Side-chain swaps in an antibody Fv against a TRM112-like protein

Target, the multifunctional methyltransferase subunit TRM112-like protein: MKLLTHNFLSSRFLKNVTNGYPLILRANQIANKEVEFNENFVLNMMPKLDYASLYNAAYSIGEAGNMPASLPDDWETNSSLLMELHRVMLCVEIVDGELECPDTGRKFPIKDGIPNLLVNENEV

Starting antibody Fv: VH: EVQLVQSGAEVKKPGESLKISCKGSGYTFTYDLIGWVRQMPGKGLEWMGIINPGSSVTRYSPSFQGQVTISADKSISTAYLQWSSLKASDTAMYYCARDNYPILAADFWGQGTLVTVSS VL: DIQMTQSPSSLSASVGDRVTITCRASQSISNHLNWYQQKPGKAPKLLIYAADNLQSGVPSRFSGSGSGTDFTLTISSLQPEDFATYYCQQMYMQPFTFGQGTKVEVK

The predicted pose of the binder on its target:
């Protein structure tokens, strides 16, 4: 699972969940994948994601690197930051780990890079 | 009930190796990061680096990159700080600390390990 | 690296005094600042996180304020157990640097 994917995941589909976002992320195995840097992709993606959630997820698994905890005003012209955001969004892969609903504590496994959000009918 | 218990004080000579430990209990060790902090005699606090004990992913302050090794053994809930060749300037107190998610702060600290390196 | 400068480096105070310690960052760090207390021979203790959030179990006489580059730790009425050294730490960007410390001494 990529950290970009984590940014768009929620457990709001569960019964008795008011927010369900962001999911608490834990990583037991991380791989670094090579992805060709695309500056325009990063520039276009940043307004669509929740930066605080991206940072907290990256930090919580030890992958925040050179990311600032808040997005600086000049981020669009900071080439080293854009490369770091690319690395964190696309190159960091959670191979084995866990997602947890922040409201109820319901846990979902990540196996072979695939998050499993399947649930029973009585949970929705 | 959260505790970080560090290994005892060490007296070493320059050029010797050393591995000090930090054992966590009272929480799930792999859920939070472990940071290491140096305090030289009569000086302030210095952030050395951080490890995710679950994945073994490690990040270092530039001042300590290549100078020390941070590692963990999650099967025994223990983080380590290691030198391959100690210098007299490594004489300091060394703390481990838990970085608590989601507050992003070192909320629990080990008692410290005093390392003395003298010829 | 982000440099953190504390003022004053030391101060003398009496029990009951209002104590104010400042921390200045070399660039904006938003609200990503923690405060720690350290007594001689002891590990640091977290007091305040994210500029103004009081850690559980910390007395309400401690408070934090500030954003951007200028931050303040305030002790509203100094108690005997508050004589210690205080450190700020920025959590905005690695390396997570500390201030040089402020020693609060008995007058």
């Amino acid at each position: 699972m990529k950290l970009l994917t984590h940014n768009f995941l929620s457990s709001r589909f569960l019964k008795n969940v008011t927010n369900g976002y962001p999911l608490i992320l834990r990583a037991n195995q991380i791989a670094n994948k090579e992805v060709e840097f695309n500056e325009n992709f990063v520039l276009n993606m940043m307004p669509k994601l929740d930066y605080a959630s991206l940072y907290n997820a990256a930090y919580s698994i030890g992958e925040a690197g050179n990311m600032p905890a808040s997005l600086p005003d000049d981020w669009e012209t900071n080439s080293s930051l854009l490369m770091e955001l690319h690395r964190v969004m696309l190159c960091v892969e959670i191979v084995d780990g866990e997602l947890e609903c922040p409201d109820t504590g319901r846990k979902f496994p990540i196996k072979d890079g695939i998050p499993n959000l399947l649930v029973n009918e009585n949970e929705v | 009930e959260v505790q970080l218990v560090q290994s005892g004080a060490e007296v070493k000579k320059p050029g010797e190796s050393l591995k000090i430990s930090c054992k966590g209990s009272g929480y799930t060790f792999t859920y939070d990061l472990i940071g290491w902090v140096r305090q030289m005699p009569g000086k302030g606090l210095e952030w050395m680096g951080i490890i995710n004990p679950g994945s073994s992913v490690t990040r270092y302050s530039p001042s300590f990159q290549g100078q020390v090794t941070i590692s963990a053994d999650k099967s025994i809930s223990t983080a380590y700080l290691q030198w391959s060749s100690l210098k007299a300037s490594d004489t300091a107190m060394y703390y481990c600390a838990r970085d608590n998610y989601p507050i992003l702060a070192a909320d629990f600290w080990g008692q410290g390990t005093l390392v003395t390196v003298s010829s | 690296d982000i440099q953190m400068t504390q003022s004053p480096s030391s101060l003398s105070a009496s029990v009951g005094d209002r104590v104010t310690i400042t921390c200045r960052a070399s660039q904006s760090i938003s609200n990503h600042l923690n405060w720690y207390q350290q007594k001689p021979g002891k590990a640091p203790k977290l007091l305040i996180y994210a500029a103004d959030n009081l850690q559980s179990g910390v007395p309400s006489r401690f408070s934090g304020s500030g954003s951007g580059t200028d931050f303040t730790l305030t002790i509203s009425s100094l108690q005997p157990e508050d004589f210690a050294t205080y450190y700020c730490q920025q959590m905005y960007m690695q390396p997570f640097t500390f201030g040089q410390g402020t020693k609060v001494e008995v007058k």

The site centered on a target helix carrying Tyr59, Ser60 and Ile61, flanked by a loop from Gly62 to Pro72 and a strand including Arg26 to Ile30. Heavy CDR-H3 faced the helix, CDR-H1 and CDR-H2 reached the strand, and the light chain met the far end of the loop. Antibody residues are marked heavy or light and numbered sequentially along each chain; unmarked residues belong to the target. All structures and binding effects were computed, and none was tested experimentally.

With heavy Asp99Glu/Tyr101Arg engineered into the starting antibody, the target was predicted to find it a much looser partner. The glutamate preserved the hydrogen bond to Tyr59, but the arginine lay against Ser60 alone, where the tyrosine had also covered Asn56. The salt bridge from heavy Arg59 to target Glu63 broke as well. Losing a flat ring against the helix may have mattered, although neither swap was isolated. The starting design remained the running best.

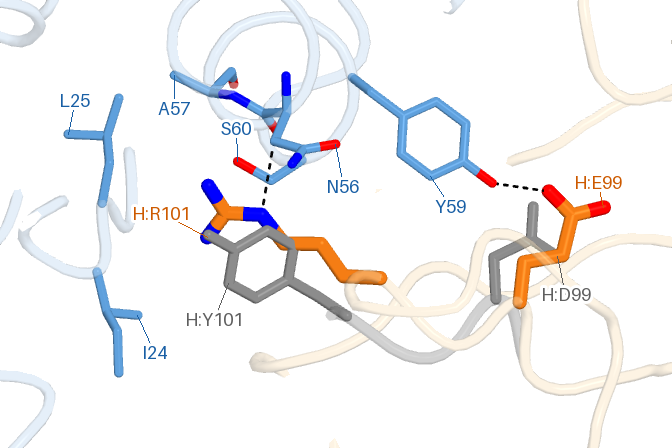
Heavy Asp99Glu/Tyr101Arg, with old side chains in gray, new ones in orange, and target residues including Asn56, Tyr59 and Ser60 in blue. Throughout, dashed lines are the polar contacts of just the one model drawn; only those that persist from model to model count as bonds in the text.

For heavy Ile50Val/Gly54Tyr, the computed binding verdict was neutral. The valine only grazed Tyr59, while the tyrosine rested on Arg26, Ala27 and Asn28, a stretch the glycine had hardly reached. Heavy Ser55 and heavy Val57 both lost Ile30, so one strand contact may have been traded for another. The pair was not kept.

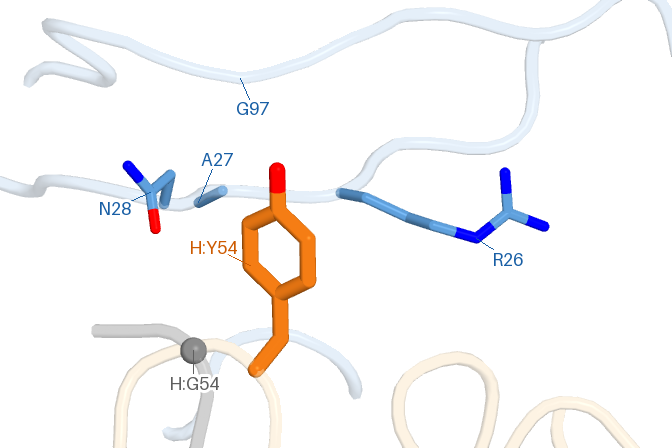
Heavy Gly54Tyr beside target Arg26, Ala27 and Asn28.

Heavy Tyr31Asp was expected to leave binding about as it was. The tyrosine had leaned on Arg26 and hydrogen-bonded to Lys107, whereas the aspartate formed a salt bridge with Arg26. Charge pairing apparently suited this basic patch about as well as the ring had, and the running best was unchanged.

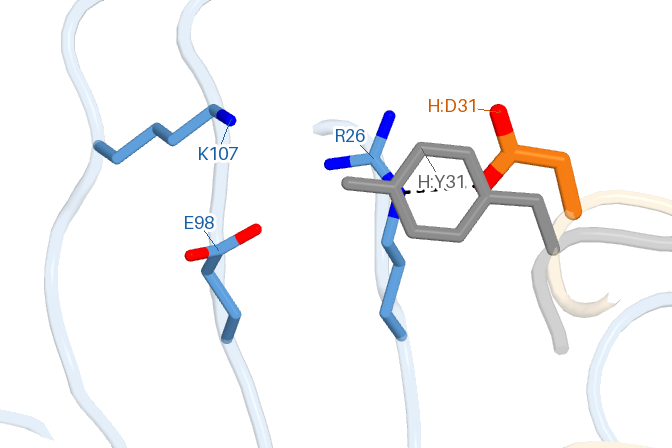
Heavy Tyr31Asp with target Arg26, Glu98 and Lys107.

Heavy Gly54Ile/light Tyr92Trp rendered the modeled antibody far less potent at binding. The isoleucine added packing against Ala27 and Asn28. The tryptophan retained contact with Pro68 and Ser70 and the main-chain hydrogen bond with Ala69, but lost the tyrosine's bond to the Ser70 backbone. That loss was a plausible cause, though heavy Tyr31 also gave up its bond to Lys107. Both swaps were dropped.

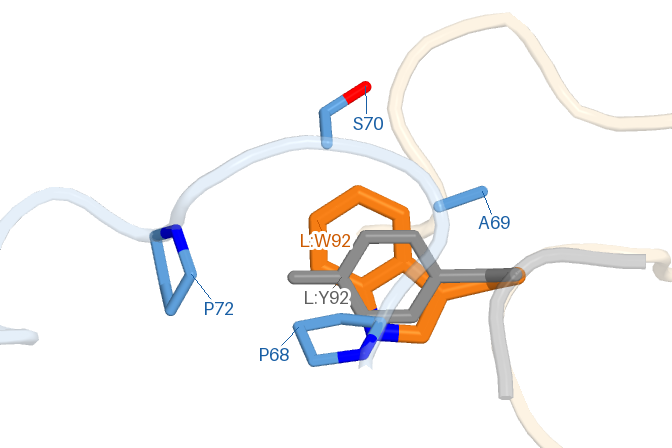
Light Tyr92Trp against target Pro68, Ala69 and Ser70.

Carrying heavy Tyr31Gln/Val57His, the antibody was predicted to be a looser partner and was set aside. The glutamine stayed against Arg26 without bonding to Lys107. The histidine hydrogen-bonded to Glu63 but lacked the valine's nonpolar contact with Ile30, and heavy Arg59 shifted from Glu63 to Gly65 and Asn66. The new polar contacts seemingly did not repay the losses.

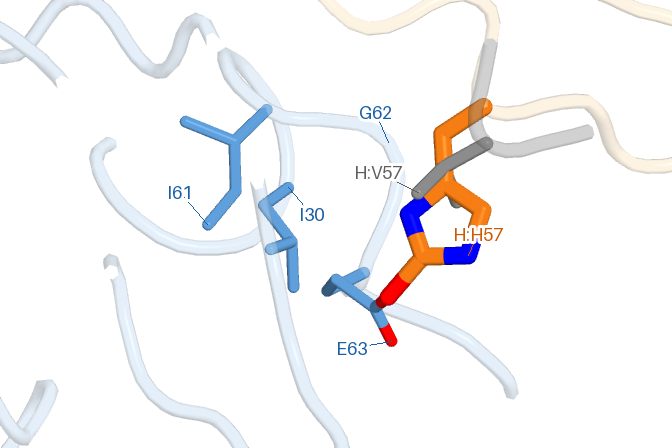
Heavy Val57His near target Ile30, Gly62 and Glu63.

The predicted verdict on light Met91Leu/Tyr92Lys was strongly unfavorable. The leucine, like the methionine, made only glancing contact. The lysine kept the main-chain bond with Ala69 and bonded to Ser70, but no longer to its backbone, while light His32 lost its own bond to that serine. A flexible, charged chain may have fitted this loop less well than the tyrosine ring. Neither swap was retained.

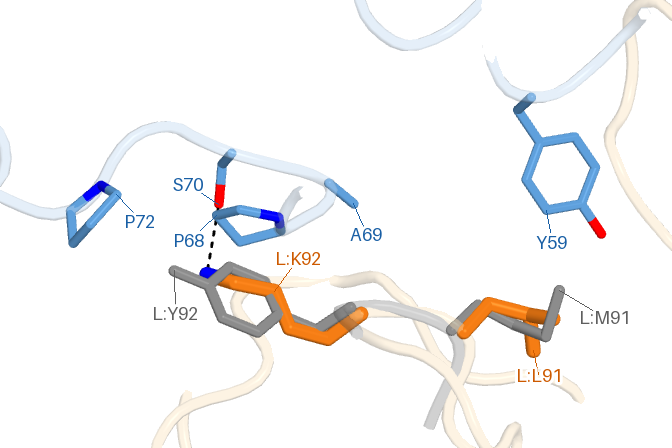
Light Met91Leu/Tyr92Lys with target Tyr59, Pro68, Ala69 and Ser70.

Heavy Asn52Asp/light Tyr92Asp was expected to weaken binding greatly and was discarded. The complex could not be modeled reliably, so the new contacts were unknown. Both original side chains had hydrogen-bonded to the target backbone, at Ile61 and Ser70 respectively. Charged aspartate cannot donate a hydrogen bond and is costly to strip of water, which offered a possible explanation.

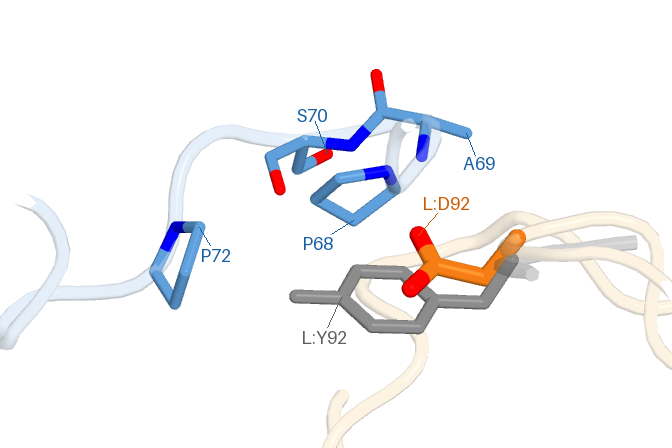
Light Tyr92Asp laid onto the earlier design's pose, beside target Pro68, Ala69 and Ser70.

Light Gln94Thr made the antibody a less potent binder in the prediction. The threonine gained a hydrogen bond to the backbone of Gly65, a residue the glutamine had merely brushed. Elsewhere, heavy Val57 lost Ile30 and heavy Arg59 lost its salt bridge. These indirect changes may have outweighed the new bond, and the glutamine stayed.

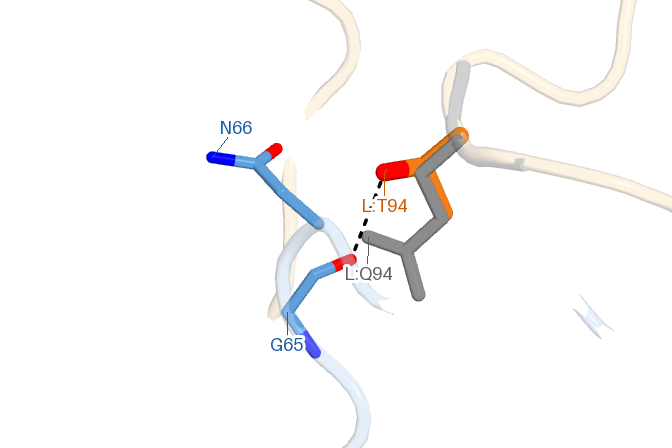
Light Gln94Thr next to target Gly65 and Asn66.

With heavy Tyr31Thr/Asn52Gly built in, the target was predicted to find an essentially unchanged partner. The threonine hydrogen-bonded to Arg26 in place of the tyrosine's contacts. The glycine abandoned the asparagine's hold on Ile61, but heavy Ser55 took over bonding to that backbone, perhaps compensating. The starting design was still the running best.

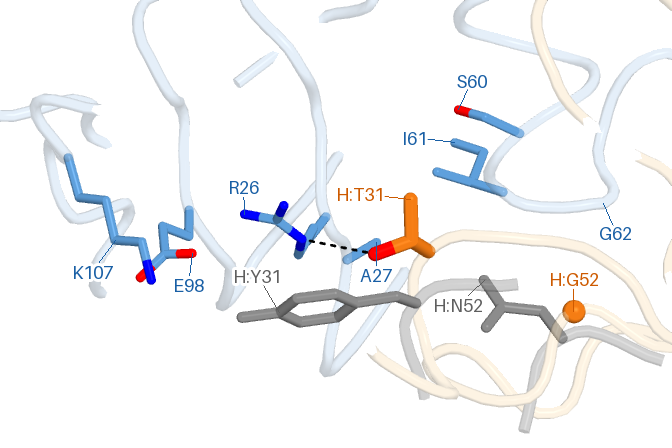
Heavy Tyr31Thr/Asn52Gly with target Arg26, Ile61 and Lys107.

For heavy Ser55Gln/light Tyr92His, the computed verdict was strongly unfavorable, and the pair was rejected. The glutamine added hydrogen bonds to the strand backbone at Ala27, Asn28 and Ile30. The histidine kept the tyrosine's packing but not its bond to the Ser70 backbone, while heavy Leu33 lost Tyr59 and Gly62 and heavy Tyr31 lost Lys107. The result again suggested a role for the light Tyr92 hydroxyl, although a second swap had always accompanied its removal.

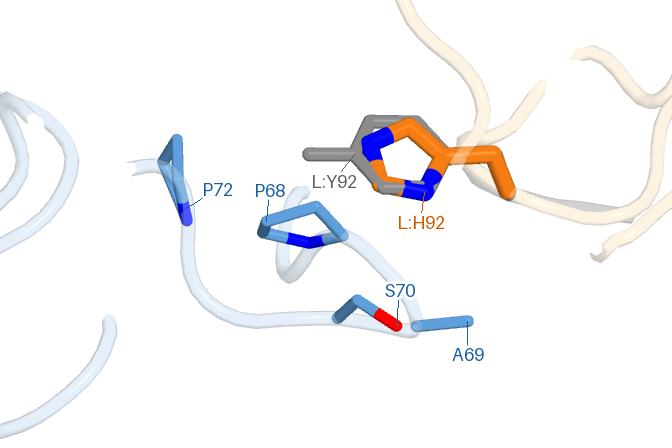
Light Tyr92His facing target Pro68, Ala69 and Ser70.

Heavy Tyr31Phe/Tyr101Arg was expected to weaken binding sharply and was not adopted. The phenylalanine still rested on Arg26 but had no hydroxyl for Lys107. The arginine reached the Leu25 backbone and kept Ser60, again leaving Asn56. Because heavy position 31 had tolerated aspartate and threonine, the arginine was the likelier cause.

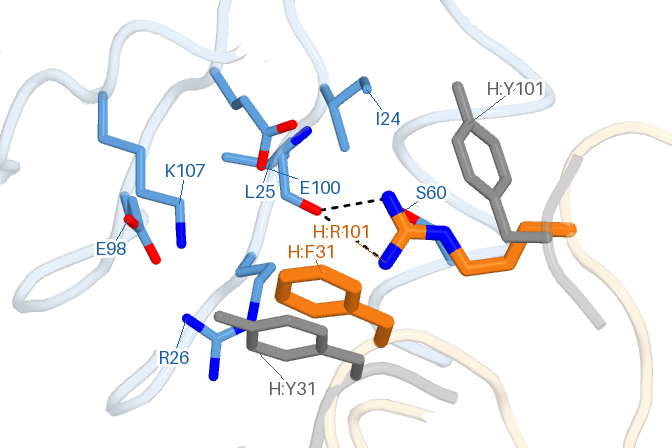
Heavy Tyr31Phe/Tyr101Arg among target Leu25, Arg26, Ser60 and Lys107.

Heavy Ser55Thr/Val57Ser rendered the modeled antibody more potent at binding. The threonine, with its extra methyl group, added Ala27 to the existing contacts with Asn28 and Ile30. The new serine exchanged the valine's packing for a hydrogen bond to the Gly62 backbone. Heavy Arg59 moved to Gly65 and Asn66, giving up its salt bridge but escaping the like charge of Arg87. A similar shift had accompanied histidine at heavy position 57 without benefit, so the fit of the small hydroxyl side chains probably contributed. This design became the running best.

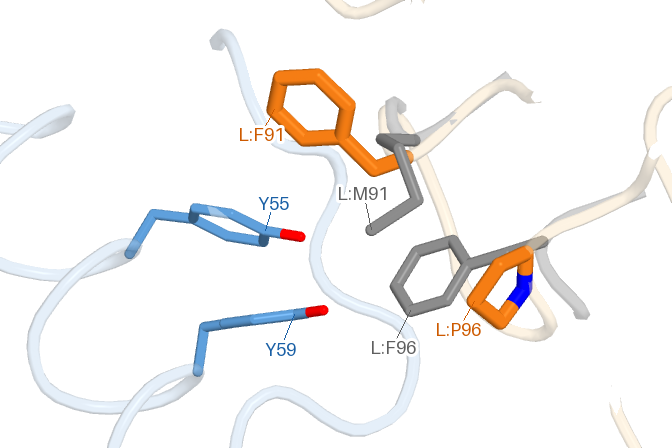
Light Met91Phe/Phe96Pro with target Tyr55 and Tyr59.



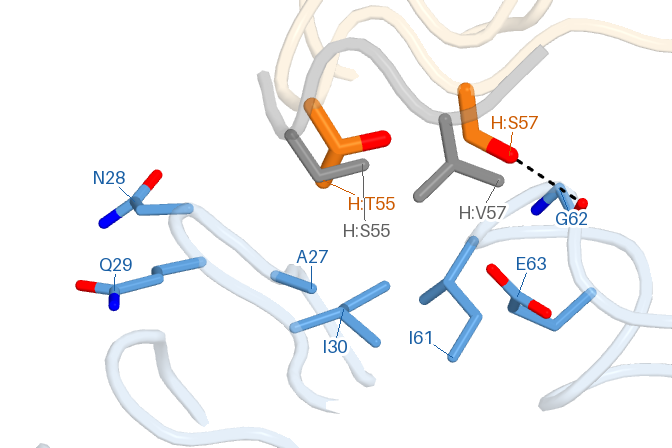
Heavy Ser55Thr/Val57Ser with target Ala27, Asn28, Ile30 and Gly62.

Just before that design, light Met91Phe/Phe96Pro had been made from the starting antibody, was predicted to weaken binding, and was not kept. The new phenylalanine only skimmed Tyr55 and Ala69, while the proline lost the aromatic contact with Tyr59, a likely cost.

With heavy Asp99Tyr added to the running best, which now carried heavy Ser55Thr/Val57Ser, the computed verdict was neutral. The aspartate had both hydrogen-bonded to Tyr59 and lain against it, whereas the tyrosine scarcely met it. The contacts did not explain why this loss cost so little. The aspartate was retained.

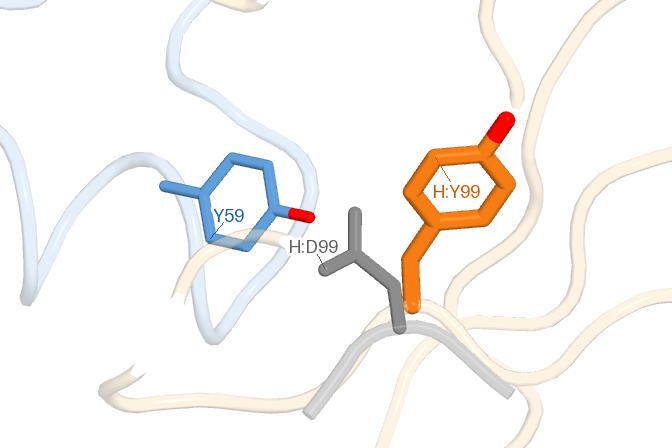
Heavy Asp99Tyr beside target Tyr59.

Heavy Pro102Lys was expected to improve binding. The proline had made no stable contact and the lysine only brushed Asn56, so the benefit appeared indirect. Neighboring heavy Tyr101 gained a backbone hydrogen bond to Asn56 and heavy Leu33 reached Ser60, although heavy Asn52 lost its bond to Ile61. Removing the rigid proline may have let CDR-H3 settle against the helix. The swap joined the running best.

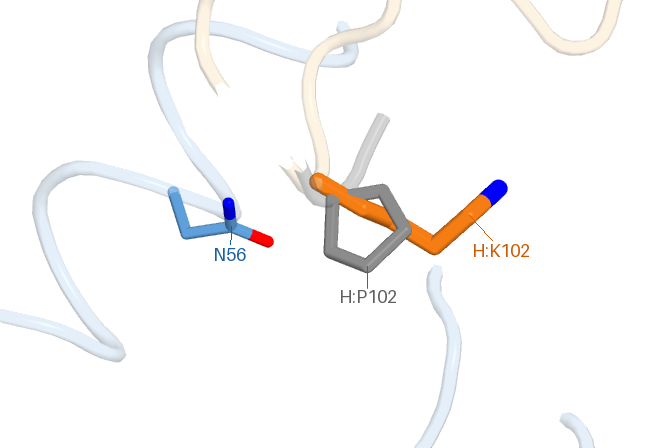
Heavy Pro102Lys near target Asn56.

Heavy Asn52Gln/light His32Phe raised the predicted binding potency, and both swaps were kept. The longer glutamine preserved the bond that the asparagine was by then making to the Ser60 backbone, and extended its packing from Ile61 to Gly62. The phenylalanine stayed on Ala69 and replaced the histidine's hydrogen bond to Ser70 with packing. Heavy Thr55 gained packing and a backbone bond at Ile61, while heavy Ser57 lost its bond to Gly62. A closer fit at either site could have accounted for the gain.

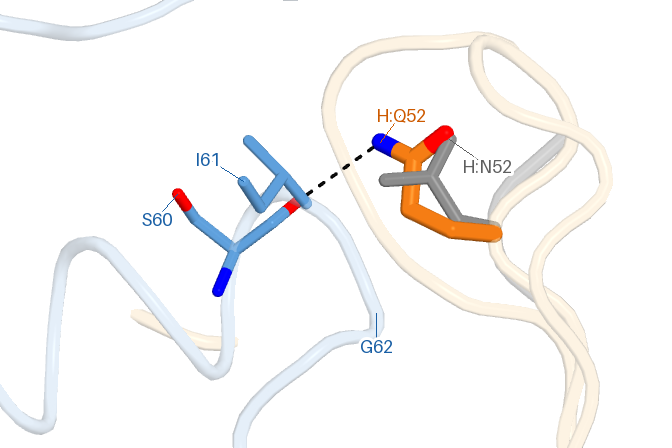
Heavy Asn52Gln with target Ser60, Ile61 and Gly62.

The overall best design combined heavy Asn52Gln/Ser55Thr/Val57Ser/Pro102Lys with light His32Phe. It was predicted to bind far better than the start, with a confidently modeled interface.

Final design: VH: EVQLVQSGAEVKKPGESLKISCKGSGYTFTYDLIGWVRQMPGKGLEWMGIIQPGTSSTRYSPSFQGQVTISADKSISTAYLQWSSLKASDTAMYYCARDNYKILAADFWGQGTLVTVSS VL: DIQMTQSPSSLSASVGDRVTITCRASQSISNFLNWYQQKPGKAPKLLIYAADNLQSGVPSRFSGSGSGTDFTLTISSLQPEDFATYYCQQMYMQPFTFGQGTKVEVK

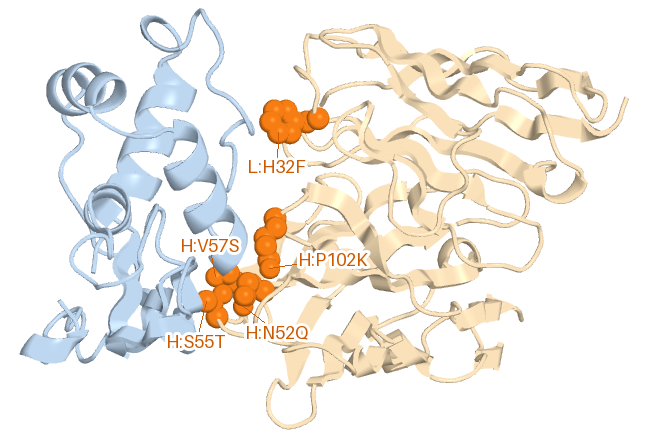
The whole final complex, with the target in pale blue, the antibody in pale orange and the side chains that differ from the start as orange spheres.

The predictions favored a binder that enclosed target Tyr59 with nonpolar and aromatic side chains, supplied by heavy Leu33, heavy Ile50, heavy Tyr101, heavy Leu104 and light Phe96. Beside the helix, they preferred lysine to proline at heavy position 102. Where the helix ended near the strand, they favored uncharged hydrogen-bonding residues: glutamine, threonine and serine at heavy positions 52, 55 and 57. Against target Pro68 to Ser70, they favored light Tyr92, with its ring and backbone-directed hydrogen bond, alongside light Phe32 and light Met93. Of the retained swaps, only heavy Pro102Lys was assessed alone.

Heavy positions 31 and 99 tolerated some change without predicted gain. The changes to avoid, all judged from paired swaps, were replacing light Tyr92, placing arginine at heavy position 101 and removing the aromatic ring of light Phe96. An added hydrogen bond or salt bridge did not by itself ensure better predicted binding; the favored designs kept the aromatic contacts and refined the fit around them.